Student: What chemical problem does this site on the SnoaL-like domain-containing protein from Pleosporineae pose?

Tutor: It mixes aromatic and aliphatic side chains with charged ones, so a binder has to cover greasy surfaces without burying polar groups unpartnered. The structures and binding effects we discuss are all computed, not measured.

Student: The target sequence is: MSTLAAQKATTQAVIDAYNAWDIEKILAVRAPDCTTRVLPASMGRPNMSNSEYRERMNQLTIHEEVHDADAHKCMMHLSSTSETDIGPYTNEYALILHLTDDGKQVIKFLEFVDSAYSTKFFAALAEAGLGK

The starting binder, our current lead, is: SKAKELRDGLEEVLEAIKDEDPAFAEAVKILIDLIRSYMENNNGKISQDYANRMMKYARIAGFGFGPSNIEPLLIAQKLMDALEEAAKN

Backbone model:
Amino acid sequence: MSTLAAQKATTQAVIDAYNAWDIEKILAVRAPDCTTRVLPASMGRPNMSNSEYRERMNQLTIHEEVHDADAHKCMMHLSSTSETDIGPYTNEYALILHLTDDGKQVIKFLEFVDSAYSTKFFAALAEAGLGK
Amino acid sequence: SKAKELRDGLEEVLEAIKDEDPAFAEAVKILIDLIRSYMENNNGKISQDYANRMMKYARIAGFGFGPSNIEPLLIAQKLMDALEEAAKN
């Protein structure tokens, strides 16, 4: 597998892990020395098993990705959409990944997200709950 | 009791967000206030349908302020676990 092919497989694995809400898979794409703070948790169980009753609610879509395999970097432009009690939640992200030399693991994760939009959404949710 | 277990789980989540991004922390506080209000009106109980809706909002909060930071995802998971357990009969 070429280094470019490995990077593309890794970016897809990141997105698939988030769409599954699978914390173990989200962690598994990261190199062992990827810096993050991890709370003690009950690791090793899919405590949020997806039953047939729960519909998949967040859908991350890759709009564009740019790879520089020689530099071991890539960038993704993403959006998410979820149907909610107060209308659609729709947000937008830019993720920049630094990868290992073989392109198979993430060693650095950088992101831009519209936090102001998210803040407004939760304020609207609080307002709707108070009216009910 | 399940009501006590849920209240204890909500307090653990409140403790966990103390040092997190303020916007994320506020979103989680909003969810906790909604859950507490629902419990007050429902004799300390939550239905499976209500738990499912609040778990969706917990996932949105986990993504909505930067999913690259694992801490918000773990905190959202902790809230979801408390909700799921409380909704069991």

How does A27L+I60M rate: helpful, harmful or neutral?

Tutor: Very harmful, the prediction says. Binder Ala27 sits against target Phe122, and binder Ile60 against target Tyr89, Phe121 and Phe122. The mutant has no reliable pose. Reshaping both side chains may spoil the fit at this aromatic patch.

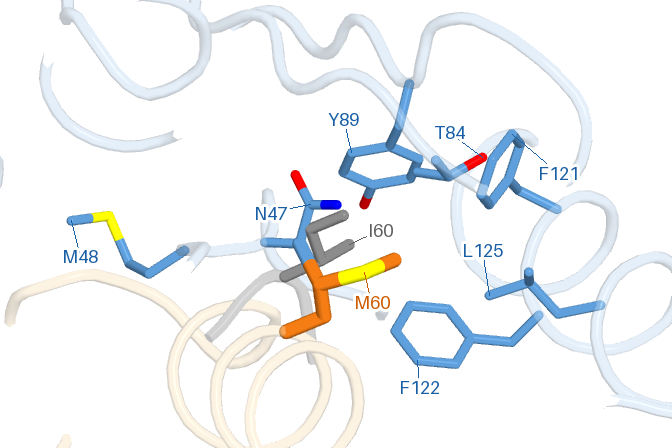
I60M near target Tyr89, Phe121 and Phe122, with the old side chain gray, the new one orange and target residues blue. In every panel, a dashed line is a polar contact in that particular model; the text counts only contacts that most of the models share.

Student: Does P67M+S68N hurt or help binding?

Tutor: It is predicted to help. In the binder's loop, Met67 keeps proline's contacts with target Tyr18 and Tyr93, reaches Leu95 and Phe109, and adds backbone hydrogen bonds to Arg30 and Glu111. Binder Asn68 trades serine's side-chain bond to target Glu111 for one to the Phe109 backbone. Methionine offers reach and a backbone NH that proline lacks, though either mutation could be responsible. This becomes the current lead.

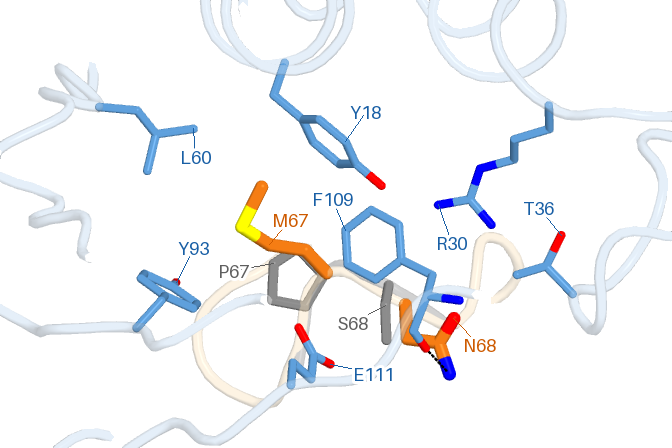
P67M+S68N among target Tyr18, Arg30, Tyr93, Phe109 and Glu111.

Student: Briefly, L34A+S37T and binding?

Tutor: Little predicted effect, so the lead stays. In helix 2, binder position 34 exchanges target Leu125 and Gly129 for Leu130, while binder Thr37 rests on target Gly131, which serine only grazes. The gains and losses may cancel.

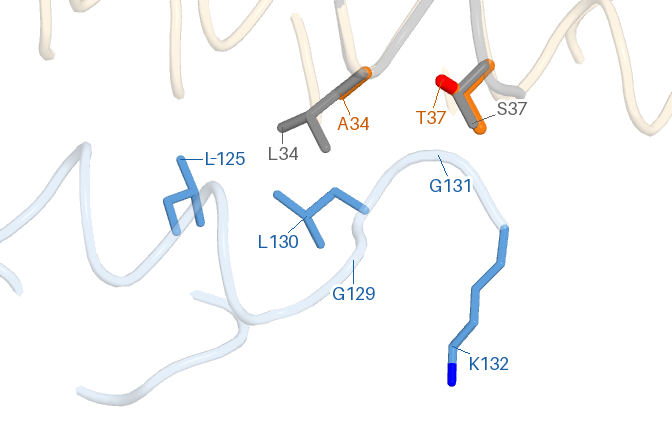
L34A+S37T beside target Leu125, Gly129, Leu130 and Gly131.

Student: Is L34A+G62V a good or bad idea?

Tutor: Good: predicted affinity rises. Binder Ala34 again moves to target Leu130. In helix 3, binder Val62 lies against target Trp21, which glycine hardly reaches. Since L34A changes little alongside S37T, valine covering the indole is the likelier cause, though it is never tested alone. Both mutations join the current lead.

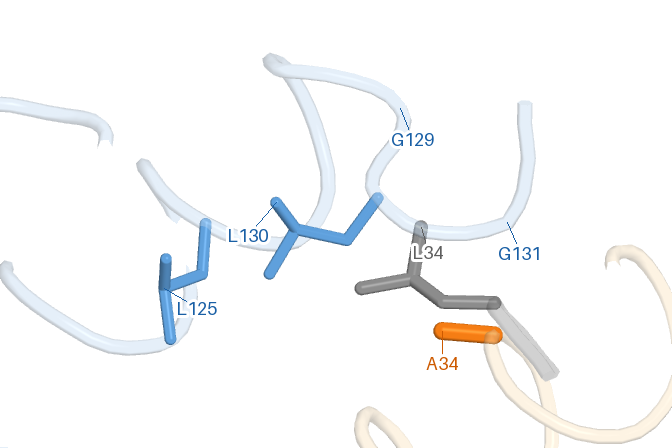
L34A near target Leu125, Gly129 and Leu130.

Student: Does M67K+N68H push affinity up or down?

Tutor: Down, in the model. Binder Lys67 loses methionine's hold on target Tyr18, Leu60 and Tyr93, while binder His68 still hydrogen-bonds to target Glu111 and adds a bond to Tyr18. A charged tip probably suits that greasy recess poorly.

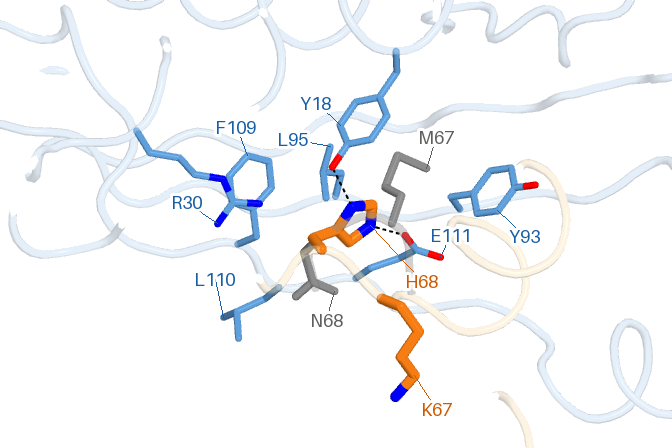
M67K+N68H among target Tyr18, Tyr93, Phe109 and Glu111.

Student: Would you expect A27I+E84T to help the binder engage?

Tutor: No, it should hinder engagement severely. Binder Ile27 still meets target Phe122, but binder Ile30, Tyr57 and Ala61 lose target Ala126, Phe121 and Phe122, respectively. Binder position 84 gives up only a faint contact with target Asn47. I suspect the bulkier isoleucine wedges its neighbors away.

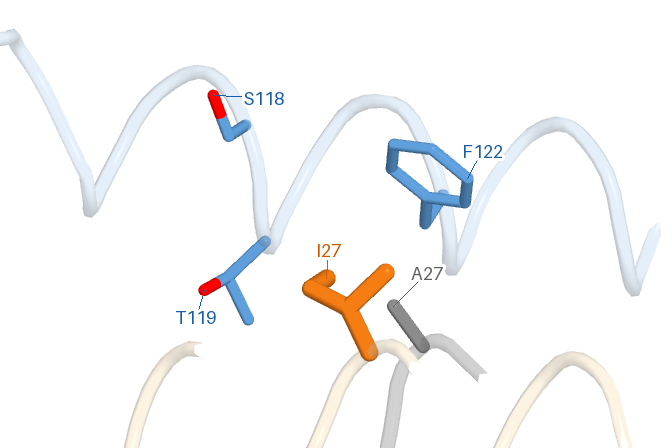
A27I beside target Ser118, Thr119 and Phe122.

Student: How would you rate S37Y+Y38S?

Tutor: It is predicted to hurt badly. Binder Tyr38 lies against target Gly131, their backbones hydrogen-bonded, and binder Ser37 just brushes that glycine. Swapping the large and small side chains may disrupt this fit, but no dependable pose emerges to show how.

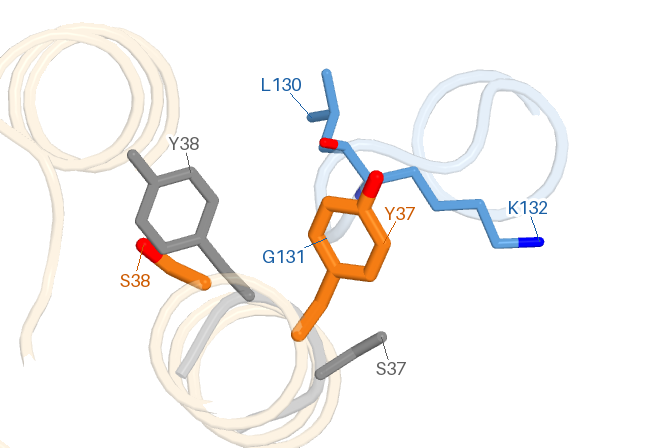
S37Y+Y38S overlaid on the lead's pose, near target Leu130, Gly131 and Lys132.

Student: Say whether Y57K+A61N hurts or helps.

Tutor: It hurts greatly, by prediction, leaving the placement uncertain. In the lead, binder Tyr57 covers target Thr84, Phe121, Leu125 and Leu130 and hydrogen-bonds to Asp85, while binder Ala61 touches target Phe122. Lysine could pair with aspartate, but both replacements bring polar groups to a largely hydrophobic surface.

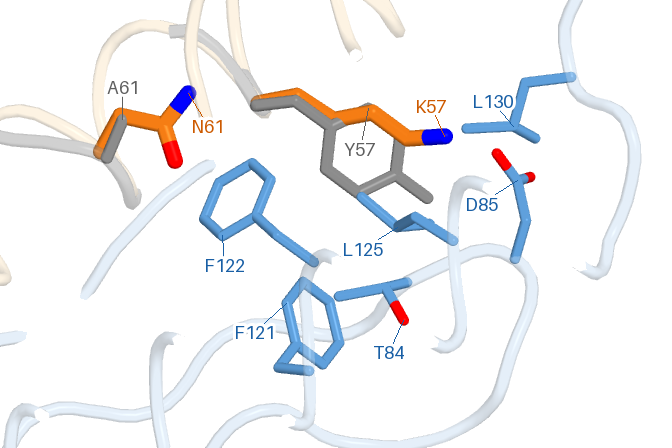
Y57K+A61N overlaid on the lead's pose, near target Asp85, Phe121, Phe122 and Leu125.

Student: In short, what does F65L+L73Q do to binding?

Tutor: It sharply impairs predicted binding. Binder Phe65 spans target Ser115, Ser118, Thr119 and Phe122, whereas leucine merely grazes Val113. Binder position 73 leaves target Trp21, Ile23 and Ile26 to hydrogen-bond with Glu55, and the whole pose shifts. One polar bond seems poor compensation for two hydrophobic anchors.

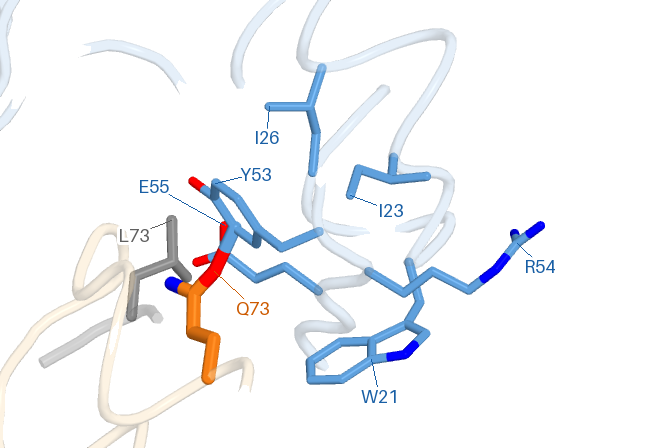
L73Q with target Trp21, Ile23, Ile26 and Glu55.

Student: Y57Q+V62I: good idea or bad?

Tutor: Very bad; computed binding drops, and no convincing pose remains. Glutamine can hydrogen-bond but lacks the broad ring of binder Tyr57. Isoleucine at binder position 62 might also crowd target Trp21, so the blame cannot be divided.

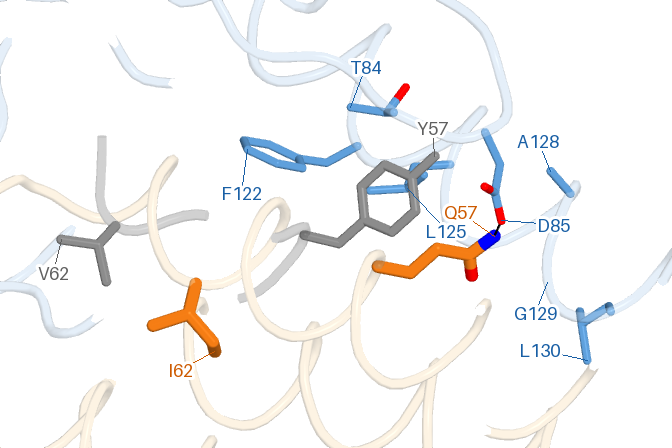
Y57Q+V62I, with target Thr84, Asp85, Phe122 and Leu125 drawn.

Student: Which way does A27L+E84D move affinity?

Tutor: Far down, as modelled. Binder Leu27 touches target Ser118 as well as Phe122, and binder Asp84 has no lasting partner. As with A27I, binder Ile30 loses target Ala126 and binder Tyr57 loses target Phe121. Every design enlarging Ala27 fares poorly, suggesting little room there, although each carries a second mutation.

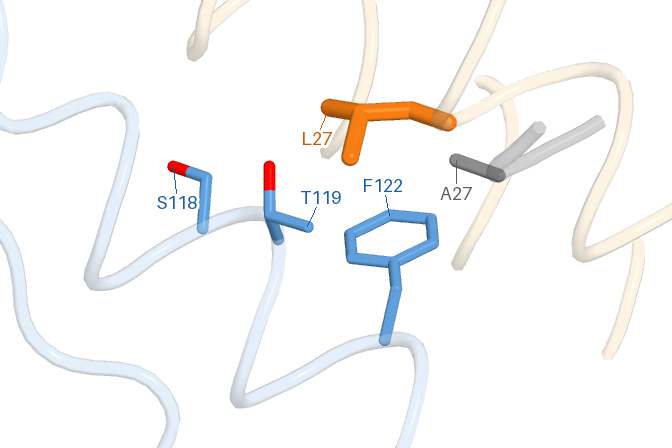
A27L beside target Ser118, Thr119 and Phe122.

Student: Should A61F+N68Y help the binder engage?

Tutor: No, expect much weaker engagement. Binder Ala61 already meets target Phe122, and binder Asn68 fits against target Phe109 and Glu111, with backbone bonds to Arg30 and Glu111. Rings may overfill either spot, but the mutant's pose is too uncertain to tell.

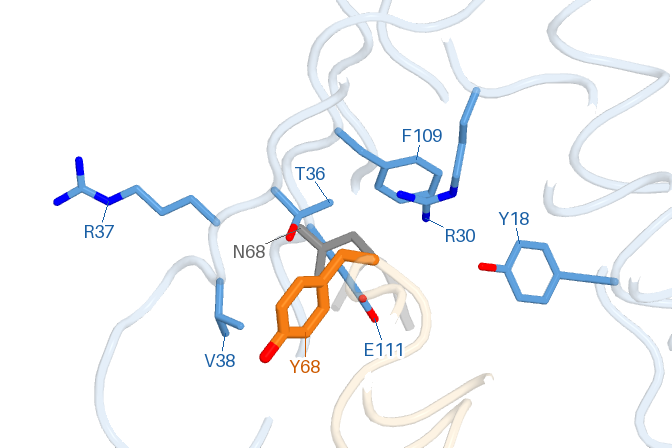
N68Y near target Arg30, Phe109 and Glu111.

Student: Is A23Y+N41Y helpful, harmful or neutral?

Tutor: Strongly harmful in the prediction, with no trustworthy pose. In helix 2, binder Ala23 only skims target Thr119, and binder Asn41 skims target Gly131 and Lys132. Such light contacts do not explain so large a loss.

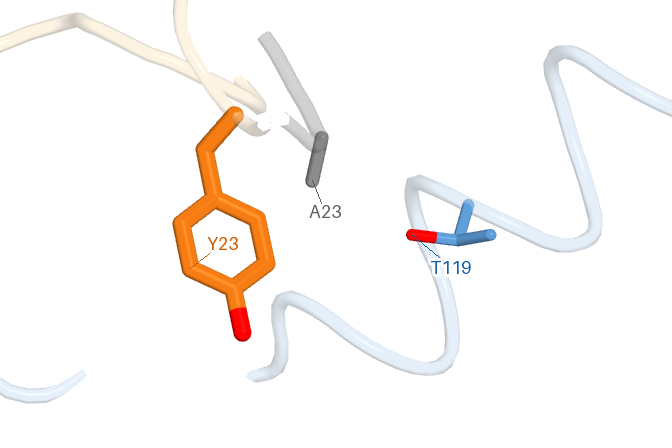
A23Y overlaid on the lead's pose, beside target Thr119.

Student: Does M54K+Q77L help or hurt?

Tutor: It is expected to hurt a great deal. Binder Lys54 gives up methionine's contact with target Leu130 and scarcely reaches Asp85. Binder Leu77 touches target Trp21 and Ile23 but cannot make glutamine's hydrogen bond to Trp21. Either loss could matter.

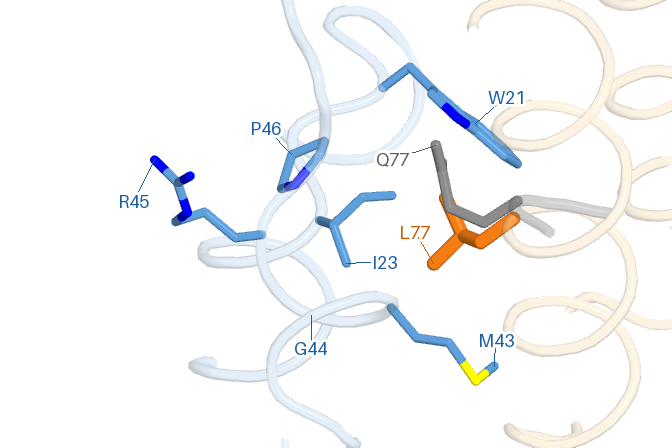
Q77L beside target Trp21 and Ile23.

Student: Briefly, D19K+R59Q?

Tutor: It improves predicted binding and becomes the current lead. Binder Gln59 keeps target Trp21 but releases Met57. It also removes a positive charge that lies near target Arg54 in the starting design, perhaps easing repulsion. Binder position 19 has no stable contact before or after, yet its helix gains some: binder Glu12 meets target Pro40 and Ser42, and binder Val13 meets target Met43. Neither mutation can claim sole credit.

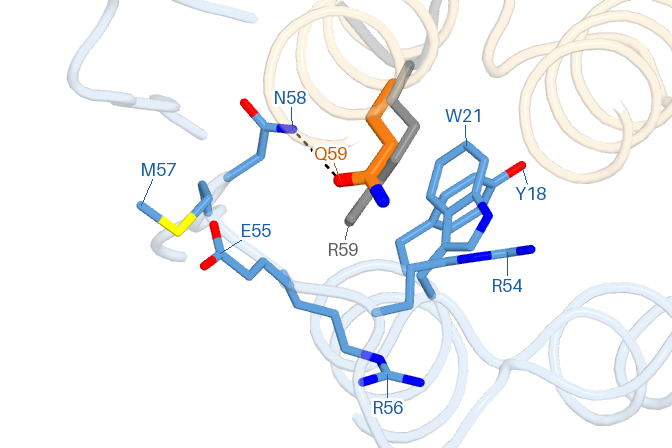
R59Q near target Trp21, Arg54 and Met57.

Student: Is N68S+L74E a good or bad move?

Tutor: Bad; modelled binding falls. Binder Ser68 keeps the backbone bonds to target Arg30 and Glu111, but binder Glu74 abandons leucine's contacts with target Leu39 and Pro46. Binder Glu12 and Val13 lose their partners too. The carboxylate, facing nonpolar residues, is the likelier culprit.

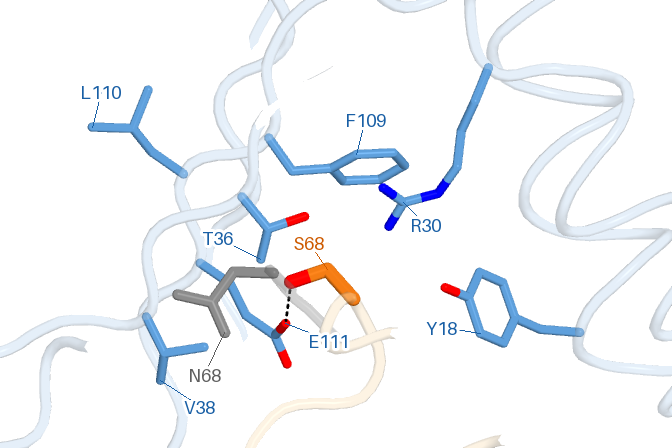
N68S among target Arg30, Thr36, Phe109 and Glu111.

Student: Does E20I+I75T raise or lower affinity?

Tutor: It lowers predicted affinity. Binder Glu20 forms a salt bridge with target Arg37, which isoleucine cannot, and binder position 75 loses a faint contact with target Met43. Binder Glu12 and Val13 let go again, so the bridge may help hold helix 1 against the target.

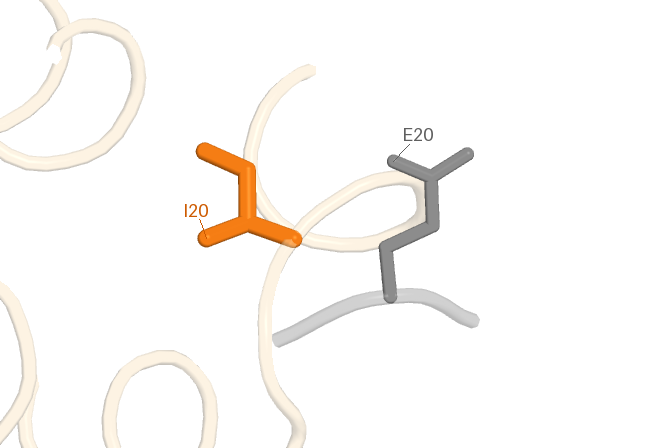
E20I with the old binder overlaid on the new pose and no target residue near enough to draw.

Student: Would I30V+Y57R help the binder engage?

Tutor: No, it should hinder it greatly, and the model finds no credible pose. Valine shortens binder Ile30, which touches target Phe122 and Ala126. Arginine might pair with target Asp85, but probably cannot replace binder Tyr57 on the hydrophobic surface. All the Tyr57 replacements fare similarly, though none comes alone.

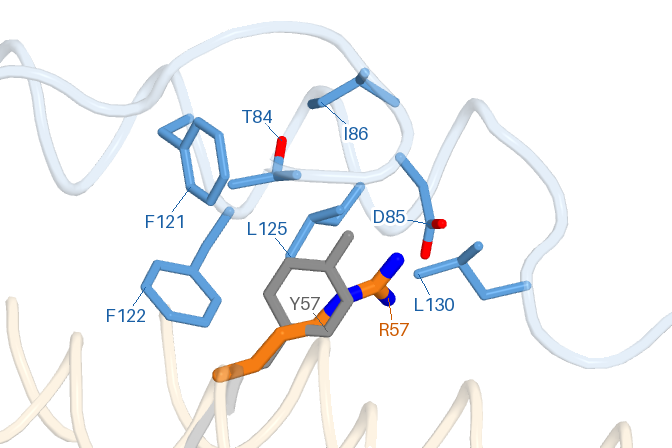
Y57R overlaid on the lead's pose, near target Asp85, Phe121, Leu125 and Leu130.

Student: Which design is best overall?

Tutor: The one carrying D19K+L34A+R59Q+G62V+P67M+S68N. It is predicted to bind far better than the start, with a confidently modelled interface. Its sequence is: SKAKELRDGLEEVLEAIKKEDPAFAEAVKILIDAIRSYMENNNGKISQDYANRMMKYAQIAVFGFGMNNIEPLLIAQKLMDALEEAAKN

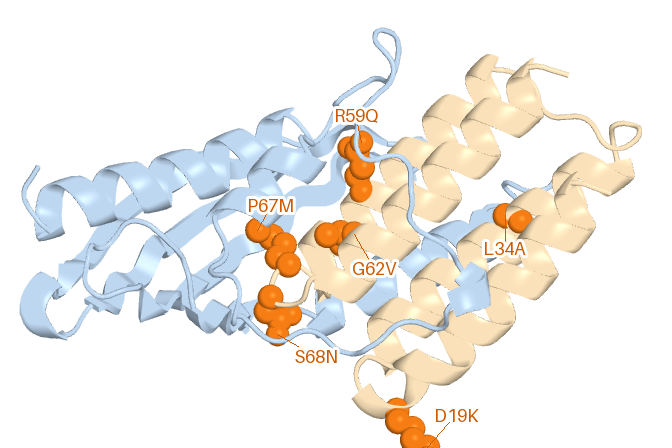
The final complex, with the target pale blue, the binder pale orange and the mutated side chains as orange spheres.

Student: So what does this target want from a binder?

Tutor: Paired mutations make single positions tentative, but the predictions favor close hydrophobic packing around target Phe122: small binder Ala27 and Ala61, aliphatic Ile30 and Ile60, and aromatic Phe65. Nearby, binder Tyr57 supplies both a ring and hydrogen bonds to target Asp85, while binder Ala34 and Met54 meet target Leu130.

Around target Trp21, they favor nonpolar binder Val62, Phe63 and Leu73, with neutral, polar Gln59 and Gln77. The binder's loop does best with hydrophobic Met67 and compact Asn68, its backbone bonded to target Arg30 and Glu111. Binder Leu74 covers target Leu39 and Pro46, and acidic binder Glu20 pairs with target Arg37.

They disfavor extra bulk at binder positions 27 and 61, replacing Tyr57, and charges at 54, 67 or 74, where greasy side chains meet greasy partners.